# Side-chain swaps in a minibinder for a Mor transcription activator domain-containing protein

The starting design is an 88-residue minibinder that lays two helices and a loop against a largely helical site on its target, a Mor transcription activator domain-containing protein.

Target sequence: MELSDETLQQIREMAAALLPPAEIAILISLPAGERSYFCDICRNHHHSPIYEAYHQGRLQTKFELRKTVIKLAKAGSPAAEPLADKYMKEQIIND

Starting design: SPAELAVLAPQFIAAADRVIDRYEELKEKGQKTEEEKAEMKELIAKMSILVAGMQILIDYVDAPEDLVPDAEVERRVRTLRRMLRQVN

Computed backbone of the complex, before any changes:
Amino acid sequence: MELSDETLQQIREMAAALLPPAEIAILISLPAGERSYFCDICRNHHHSPIYEAYHQGRLQTKFELRKTVIKLAKAGSPAAEPLADKYMKEQIIND
Amino acid sequence: SPAELAVLAPQFIAAADRVIDRYEELKEKGQKTEEEKAEMKELIAKMSILVAGMQILIDYVDAPEDLVPDAEVERRVRTLRRMLRQVN
Repeated sequence: MELSDETLQQIREMAAALLPPAEIAILISLPAGERSYFCDICRNHHHSPIYEAYHQGRLQTKFELRKTVIKLAKAGSPAAEPLADKYMKEQIIND
Repeated sequence: SPAELAVLAPQFIAAADRVIDRYEELKEKGQKTEEEKAEMKELIAKMSILVAGMQILIDYVDAPEDLVPDAEVERRVRTLRRMLRQVN
């Protein structure tokens, strides 16, 4: 399955909005017979540009949520500290 | 629906930023009124609510994409909306 760069960007944005692959498939107007294959690509085809766009979008939102938890911990929230310590150790992106 | 989570995630991030900014502003003051001290305690309580909401959102992102039932998504949305009202 090959999609345009514009469609891949839409997938990234929809995934950042936490939409599941089944809903993304509908919103990008995939034929009904192709939607199950699209969802399988998002889940299992690690080298597909579709897989990459979907996971880049989700990870962007995950990163922003985790960064906000770290901000809450630095501000002094005791509830945030154990989560922030975990997330800071797992952070892949360099300063 | 998942579309409602899309709206709630940035709203939680924005609410957290507002609470943090206000808390830091009060913390940087040298002398605080009793009202400002009470506001700081309220802001700490709001931070705890925001952490719980962030965890619910992160857990959704970490779940397998097609394995969260619609009823569970709706329950999480209702919970997040209640939490957001408590911090706004």

Binder helices 1 and 2 cover a nonpolar stretch around target Leu65 and Leu72, while the loop's Glu65 and Asp66 pair with target Arg58 and Arg43. All structures, gains and losses described here are computed estimates, not measurements.

Each round makes swaps in the parent sequence, the best design so far. Swapped residues always belong to the binder.

## Round 1: Ser48→Trp + Ile58→Gly

What happens when helix 2 gains one large side chain and sheds another?

Result: The variant scores far below the parent sequence. Ile58 rests against target Leu65, Arg66 and Tyr87, whereas glycine only grazes Leu65. Trp48 settles against target Pro78 and Ala79, but binder Val51 loses target Leu72. Lost nonpolar packing is a likely cost.

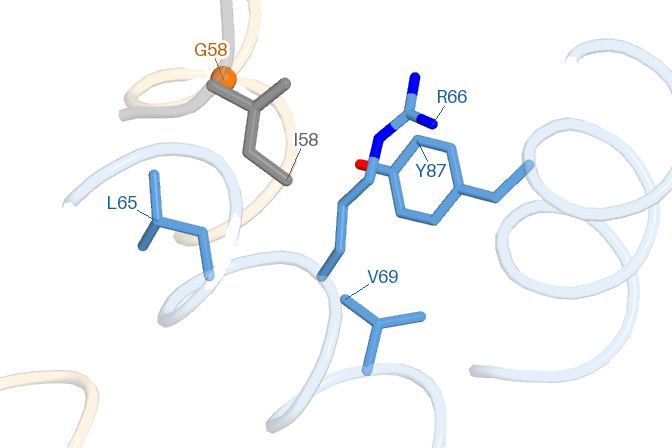
Ile58→Gly, with the old residue gray, the new one orange, and target Leu65, Arg66, Val69 and Tyr87 blue. Here and below, any dashes link polar atoms that lie close in one sampled model; the text goes by what most predictions agree on, which may be fewer bonds.

## Round 2: Tyr23→Trp + Val61→Glu

How do a larger ring and a new acid fare?

Result: This pair is far inferior by the score, and no reliable placement is predicted. In the parent sequence, Tyr23 skims target Ala75, while Val61 sits among target Leu18, Arg58 and Lys62. Their hydrocarbon portions may make a charge hard to bury.

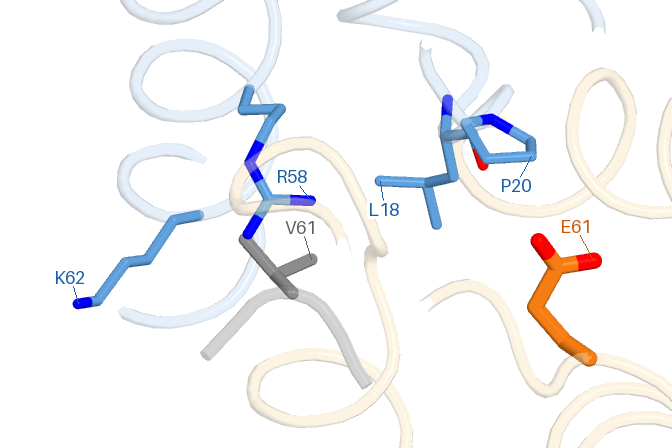
Val61→Glu, overlaid on the parent sequence's pose beside target Leu18, Pro20, Arg58 and Lys62.

## Round 3: Ser48→Asp + Ala63→Thr

What comes of an acid in helix 2 and a threonine in the loop?

Result: The design scores above the parent sequence, and both swaps carry forward. Where serine made only glancing contact, Asp48 hydrogen-bonds to target Ser77 and leans on Ala79, a plausible source of the gain. Position 63 still just brushes target Arg58. Binder Glu65 trades target Tyr54 and Arg58 for a salt bridge with Arg43.

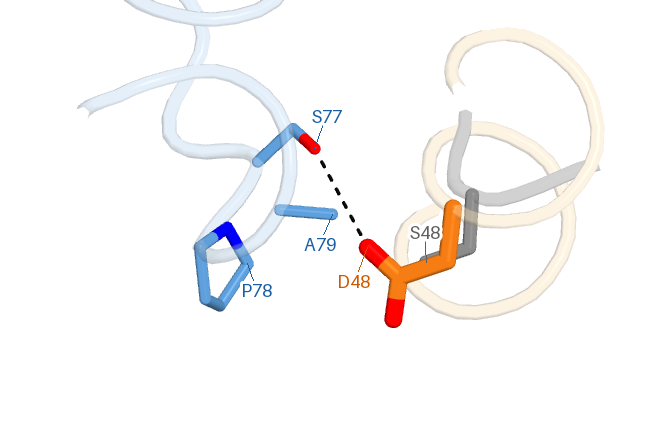
Ser48→Asp beside target Ser77, Pro78 and Ala79.

## Round 4: Pro2→Trp + Ile13→Lys

How does helix 1 respond to an aromatic ring and a positive charge?

Result: By the score, the variant is inferior. Trp2 meets target Pro20, as proline does. Lys13 gives up isoleucine's contacts with target Glu64 and Leu65 and scarcely reaches Thr68, suggesting that nonpolar bulk matters here.

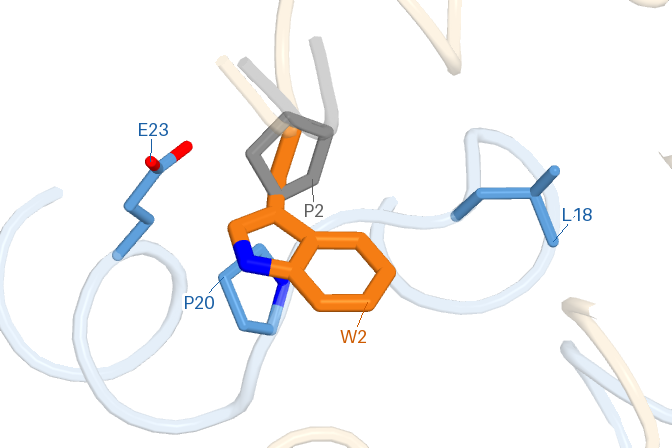
Pro2→Trp near target Leu18, Pro20 and Glu23.

## Round 5: Ala9→Met + Ile58→Trp

What does extra bulk on both helices do?

Result: It scores far below the parent sequence. Met9 reaches target Thr61 and Leu65, but binder Ile13 loses target Glu64 and Leu65. Trp58 exchanges target Tyr87 for Lys62. The larger residues may disturb an already close fit.

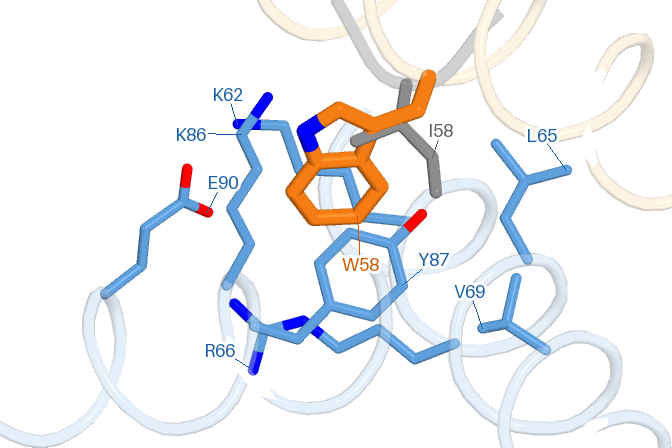
Ile58→Trp among target residues including Lys62, Leu65, Arg66 and Tyr87.

## Round 6: Val51→Tyr + Ile58→Trp

How do two aromatic residues suit helix 2?

Result: The design is far inferior by the score. Tyr51 adds target Val69, and new contacts form elsewhere, yet Trp58 loses target Leu65 and Tyr87. Binder Met47, Gln55 and Val61 also lose contacts, so the rings may shift the helix.

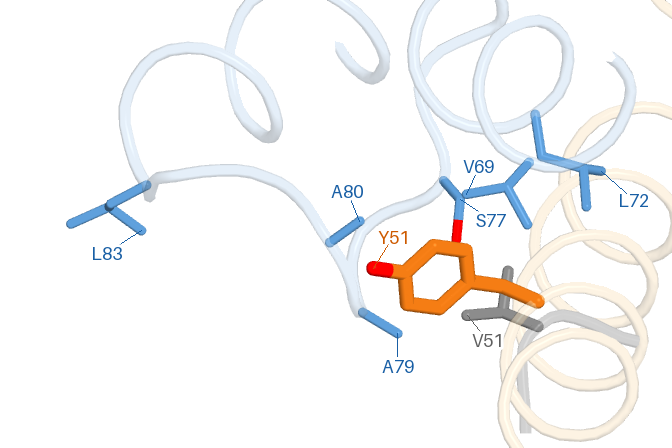
Val51→Tyr among target residues including Val69, Leu72, Ala79 and Ala80.

## Round 7: Asp48→Leu + Leu57→Phe

What if helix 2 becomes more hydrophobic?

Result: This version scores below the parent sequence. Leu48 stays against target Ala79, but its side chain cannot hydrogen-bond to Ser77. Phe57 keeps leucine's contact with target Leu65, leaving the missing bond as the likelier cause.

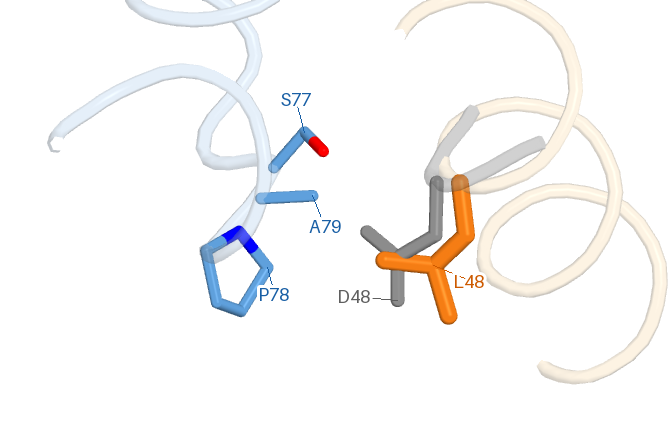
Asp48→Leu beside target Ser77, Pro78 and Ala79.

## Round 8: Gln55→Arg + Glu65→Lys

What is the effect of added positive charge?

Result: The variant scores far below the parent sequence, and its position on the target is uncertain. Before the swaps, Gln55 touches target Leu83 and Glu65 pairs with target Arg43. A lysine would probably repel that arginine.

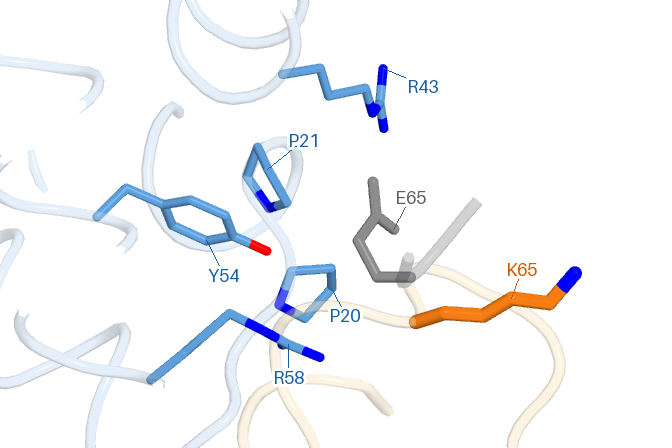
Glu65→Lys, overlaid on the parent sequence's pose near target Pro20, Pro21, Arg43, Tyr54 and Arg58.

## Round 9: Pro2→Leu + Ile13→Thr

How do leucine and threonine serve in helix 1?

Result: Together they are inferior by the score. Leu2 keeps target Pro20 and adds Glu23, but Thr13 only skims target Leu65 and Thr68. As with lysine, a polar residue seems a poor substitute for Ile13.

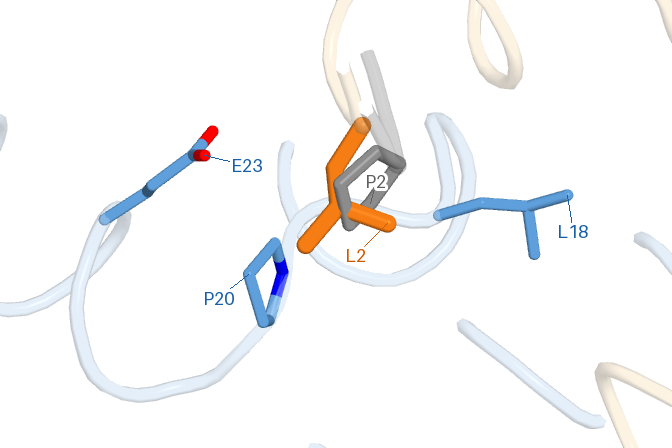
Pro2→Leu near target Leu18, Pro20 and Glu23.

## Round 10: Leu5→Ala + Asp48→Asn

What follows from trimming a leucine and turning an acid into an amide?

Result: The pair scores below the parent sequence. Ala5 loses leucine's faint contact with target Leu18. Asn48 retains target Ala79 but not the hydrogen bond to Ser77, perhaps because an amide is a weaker acceptor than a carboxylate.

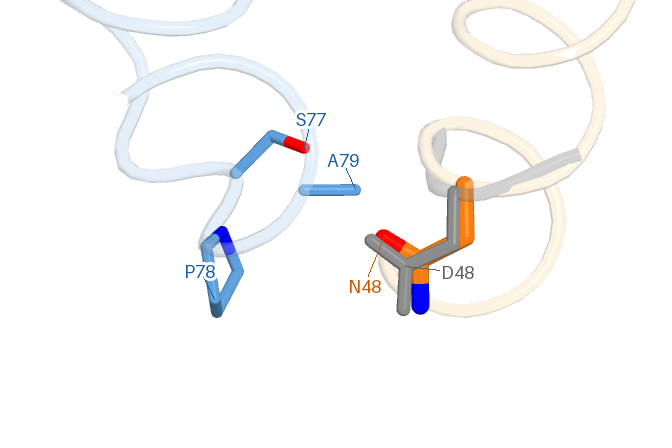
Asp48→Asn beside target Ser77, Pro78 and Ala79.

## Round 11: Tyr60→Gly + Glu65→Pro

How do glycine and proline fare around the end of helix 2?

Result: By the score this design is far inferior, and it has no dependable pose. Tyr60 only brushes target Leu18 and Arg58, but glycine may loosen the helix. Proline restricts the loop and cannot replace Glu65's salt bridge to target Arg43.

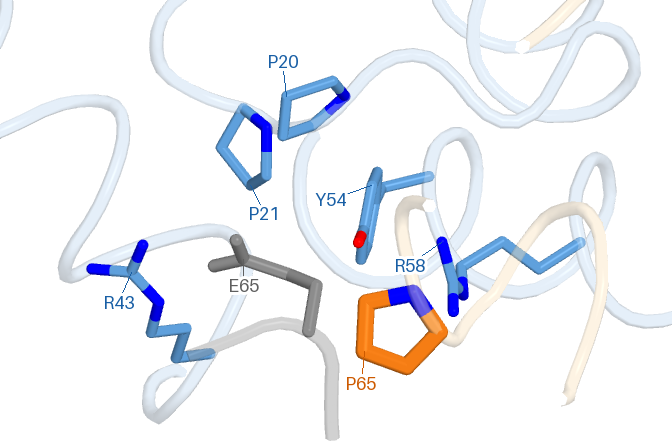
Glu65→Pro, overlaid on the parent sequence's pose near target Pro20, Pro21, Arg43, Tyr54 and Arg58.

## Round 12: Asp17→Glu + Leu50→Phe

What do larger side chains of similar chemistry change?

Result: The variant scores below the parent sequence. Glu17 preserves the salt bridge to target Lys71, and position 50 still grazes target Leu72. Binder Ala16 and Ile20 lose target Leu72 and Ala75 respectively, though the swapped residues' own contacts do not explain the drop.

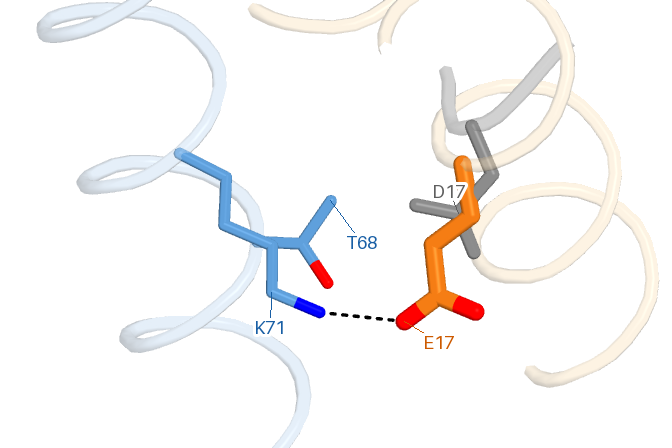
Asp17→Glu beside target Thr68 and Lys71.

## Round 13: Ala6→Leu + Thr63→Trp

What happens when two small residues grow?

Result: The outcome is far inferior by the score. Leu6 stays on target Ala17, while Trp63 finds no lasting partner. Binder Ile58 loses target Tyr87, and binder Glu65 its salt bridge to target Arg43, suggesting a wider disturbance.

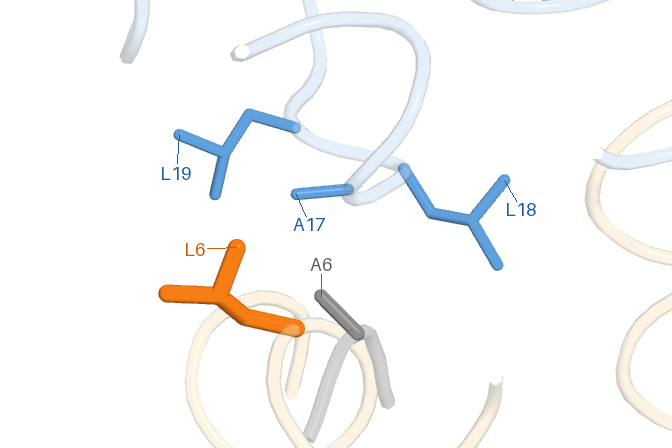
Ala6→Leu beside target Ala17, Leu18 and Leu19.

## Round 14: Ala6→Ile + Ile20→Trp

How does a bulkier helix 1 compare?

Result: It scores far below the parent sequence. Ile6 touches target Leu19 as well as Ala17. Trp20 keeps target Lys71 and Leu72 but loses Ala75. Either residue may be too large for the helix to sit well.

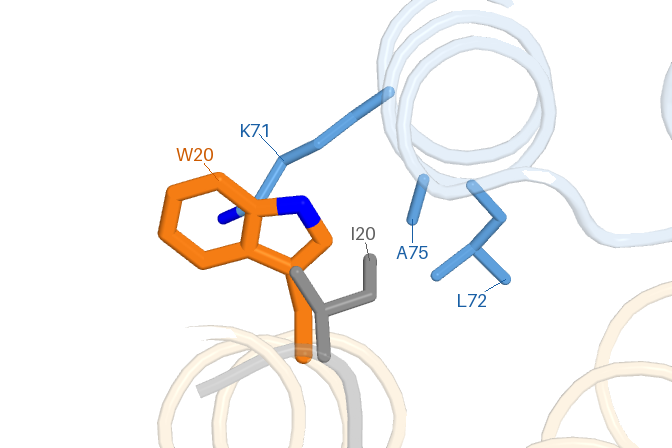
Ile20→Trp beside target Lys71, Leu72 and Ala75.

## Round 15: Ala6→Gly + Glu28→Ala

How does a slimmer helix 1 compare?

Result: This design is superior by the score and becomes the parent sequence. Gly6 only skims target Ala17 and Leu18, while binder Ala3 gains target Leu19, possibly through a closer approach. Position 28 has no stable target contact before or after, so the contacts leave the cause unclear.

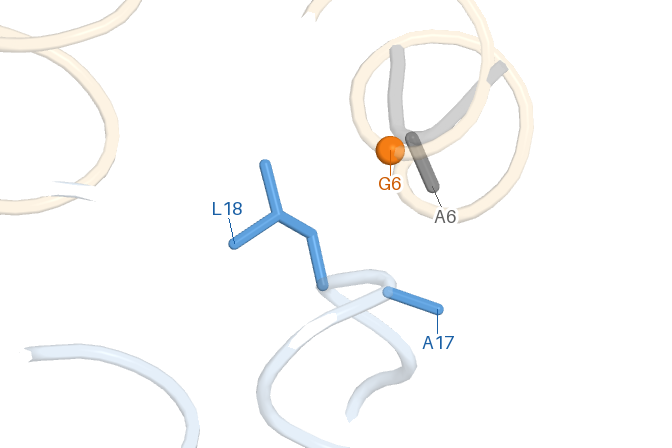
Ala6→Gly beside target Ala17 and Leu18.

## Round 16: Val51→Ala + Val61→Leu

What if one valine shrinks and another grows?

Result: The variant scores above the parent sequence, and both swaps are kept. Leu61 adds target Thr61 to valine's partners. Ala51 gives up target Leu72 and Ala79 but keeps Ala80. New hydrogen bonds join binder Asp48 to the target's Ala79 backbone and binder Gln55 to target Tyr87, so helix 2 may sit more snugly.

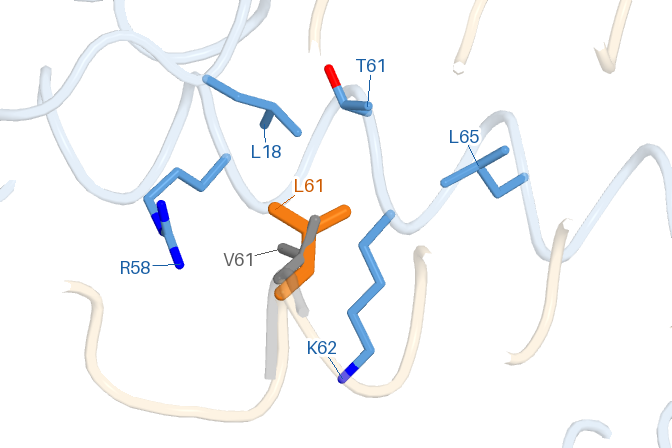
Val61→Leu among target Leu18, Arg58, Thr61, Lys62 and Leu65.

## Round 17: Ala51→Met + Gln55→Ser

What comes of moving bulk from position 55 to 51?

Result: The change is inferior by the score. Met51 regains target Leu72 and Ala79, but binder Asp48 loses its bond to the target backbone. Ser55 hardly reaches target Leu83 and lacks the hydrogen bond to Tyr87. These losses may outweigh the added packing.

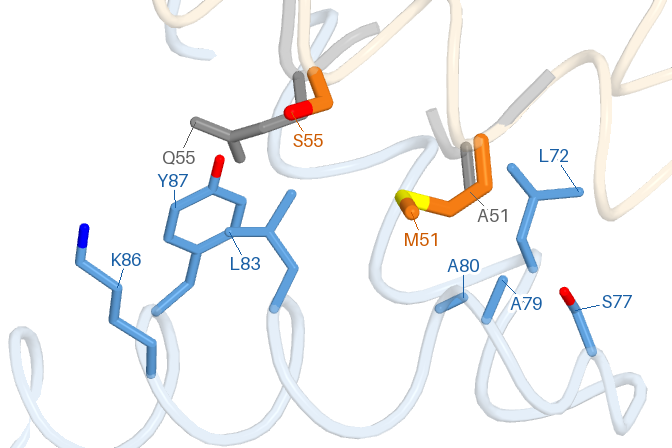
Ala51→Met + Gln55→Ser among target residues including Leu72, Ala79, Ala80, Leu83 and Tyr87.

## Ala6→Gly + Glu28→Ala + Ser48→Asp + Val51→Ala + Val61→Leu + Ala63→Thr

The best design comes from round 16. It scores far above the start, and its interface is predicted with confidence.

Final design: SPAELGVLAPQFIAAADRVIDRYEELKAKGQKTEEEKAEMKELIAKMDILAAGMQILIDYLDTPEDLVPDAEVERRVRTLRRMLRQVN

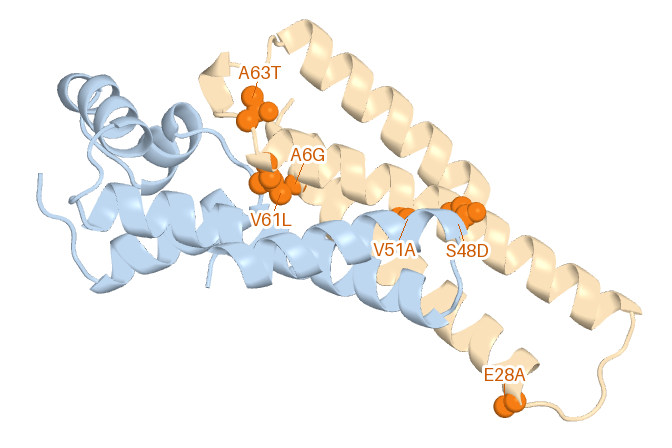
The final complex, with the target pale blue, the binder pale orange and side chains that differ from the start as orange spheres.

Because the swaps come in pairs, preferences at single positions are inferences. The predictions favor an aliphatic core: binder Ile13, Ile20, Met47, Met54, Leu57 and Ile58 over the target's Leu65 and Leu72 surface, and binder Leu61 against target Leu18 and Thr61. Positions 6 and 51 appear best kept small.

Around that core, they favor acids at binder positions 17 and 62 for target Lys71 and Lys62, and at 65 and 66 for target Arg43. Binder Asp48 supplies hydrogen bonds to target Ser77 and Ala79, as binder Gln55 does to target Tyr87.

The predictions disfavor designs with polar residues at binder position 13, glycine at 58, large rings at 20, 51, 58 or 63, an acid at 61, or no acid at 48 or 65.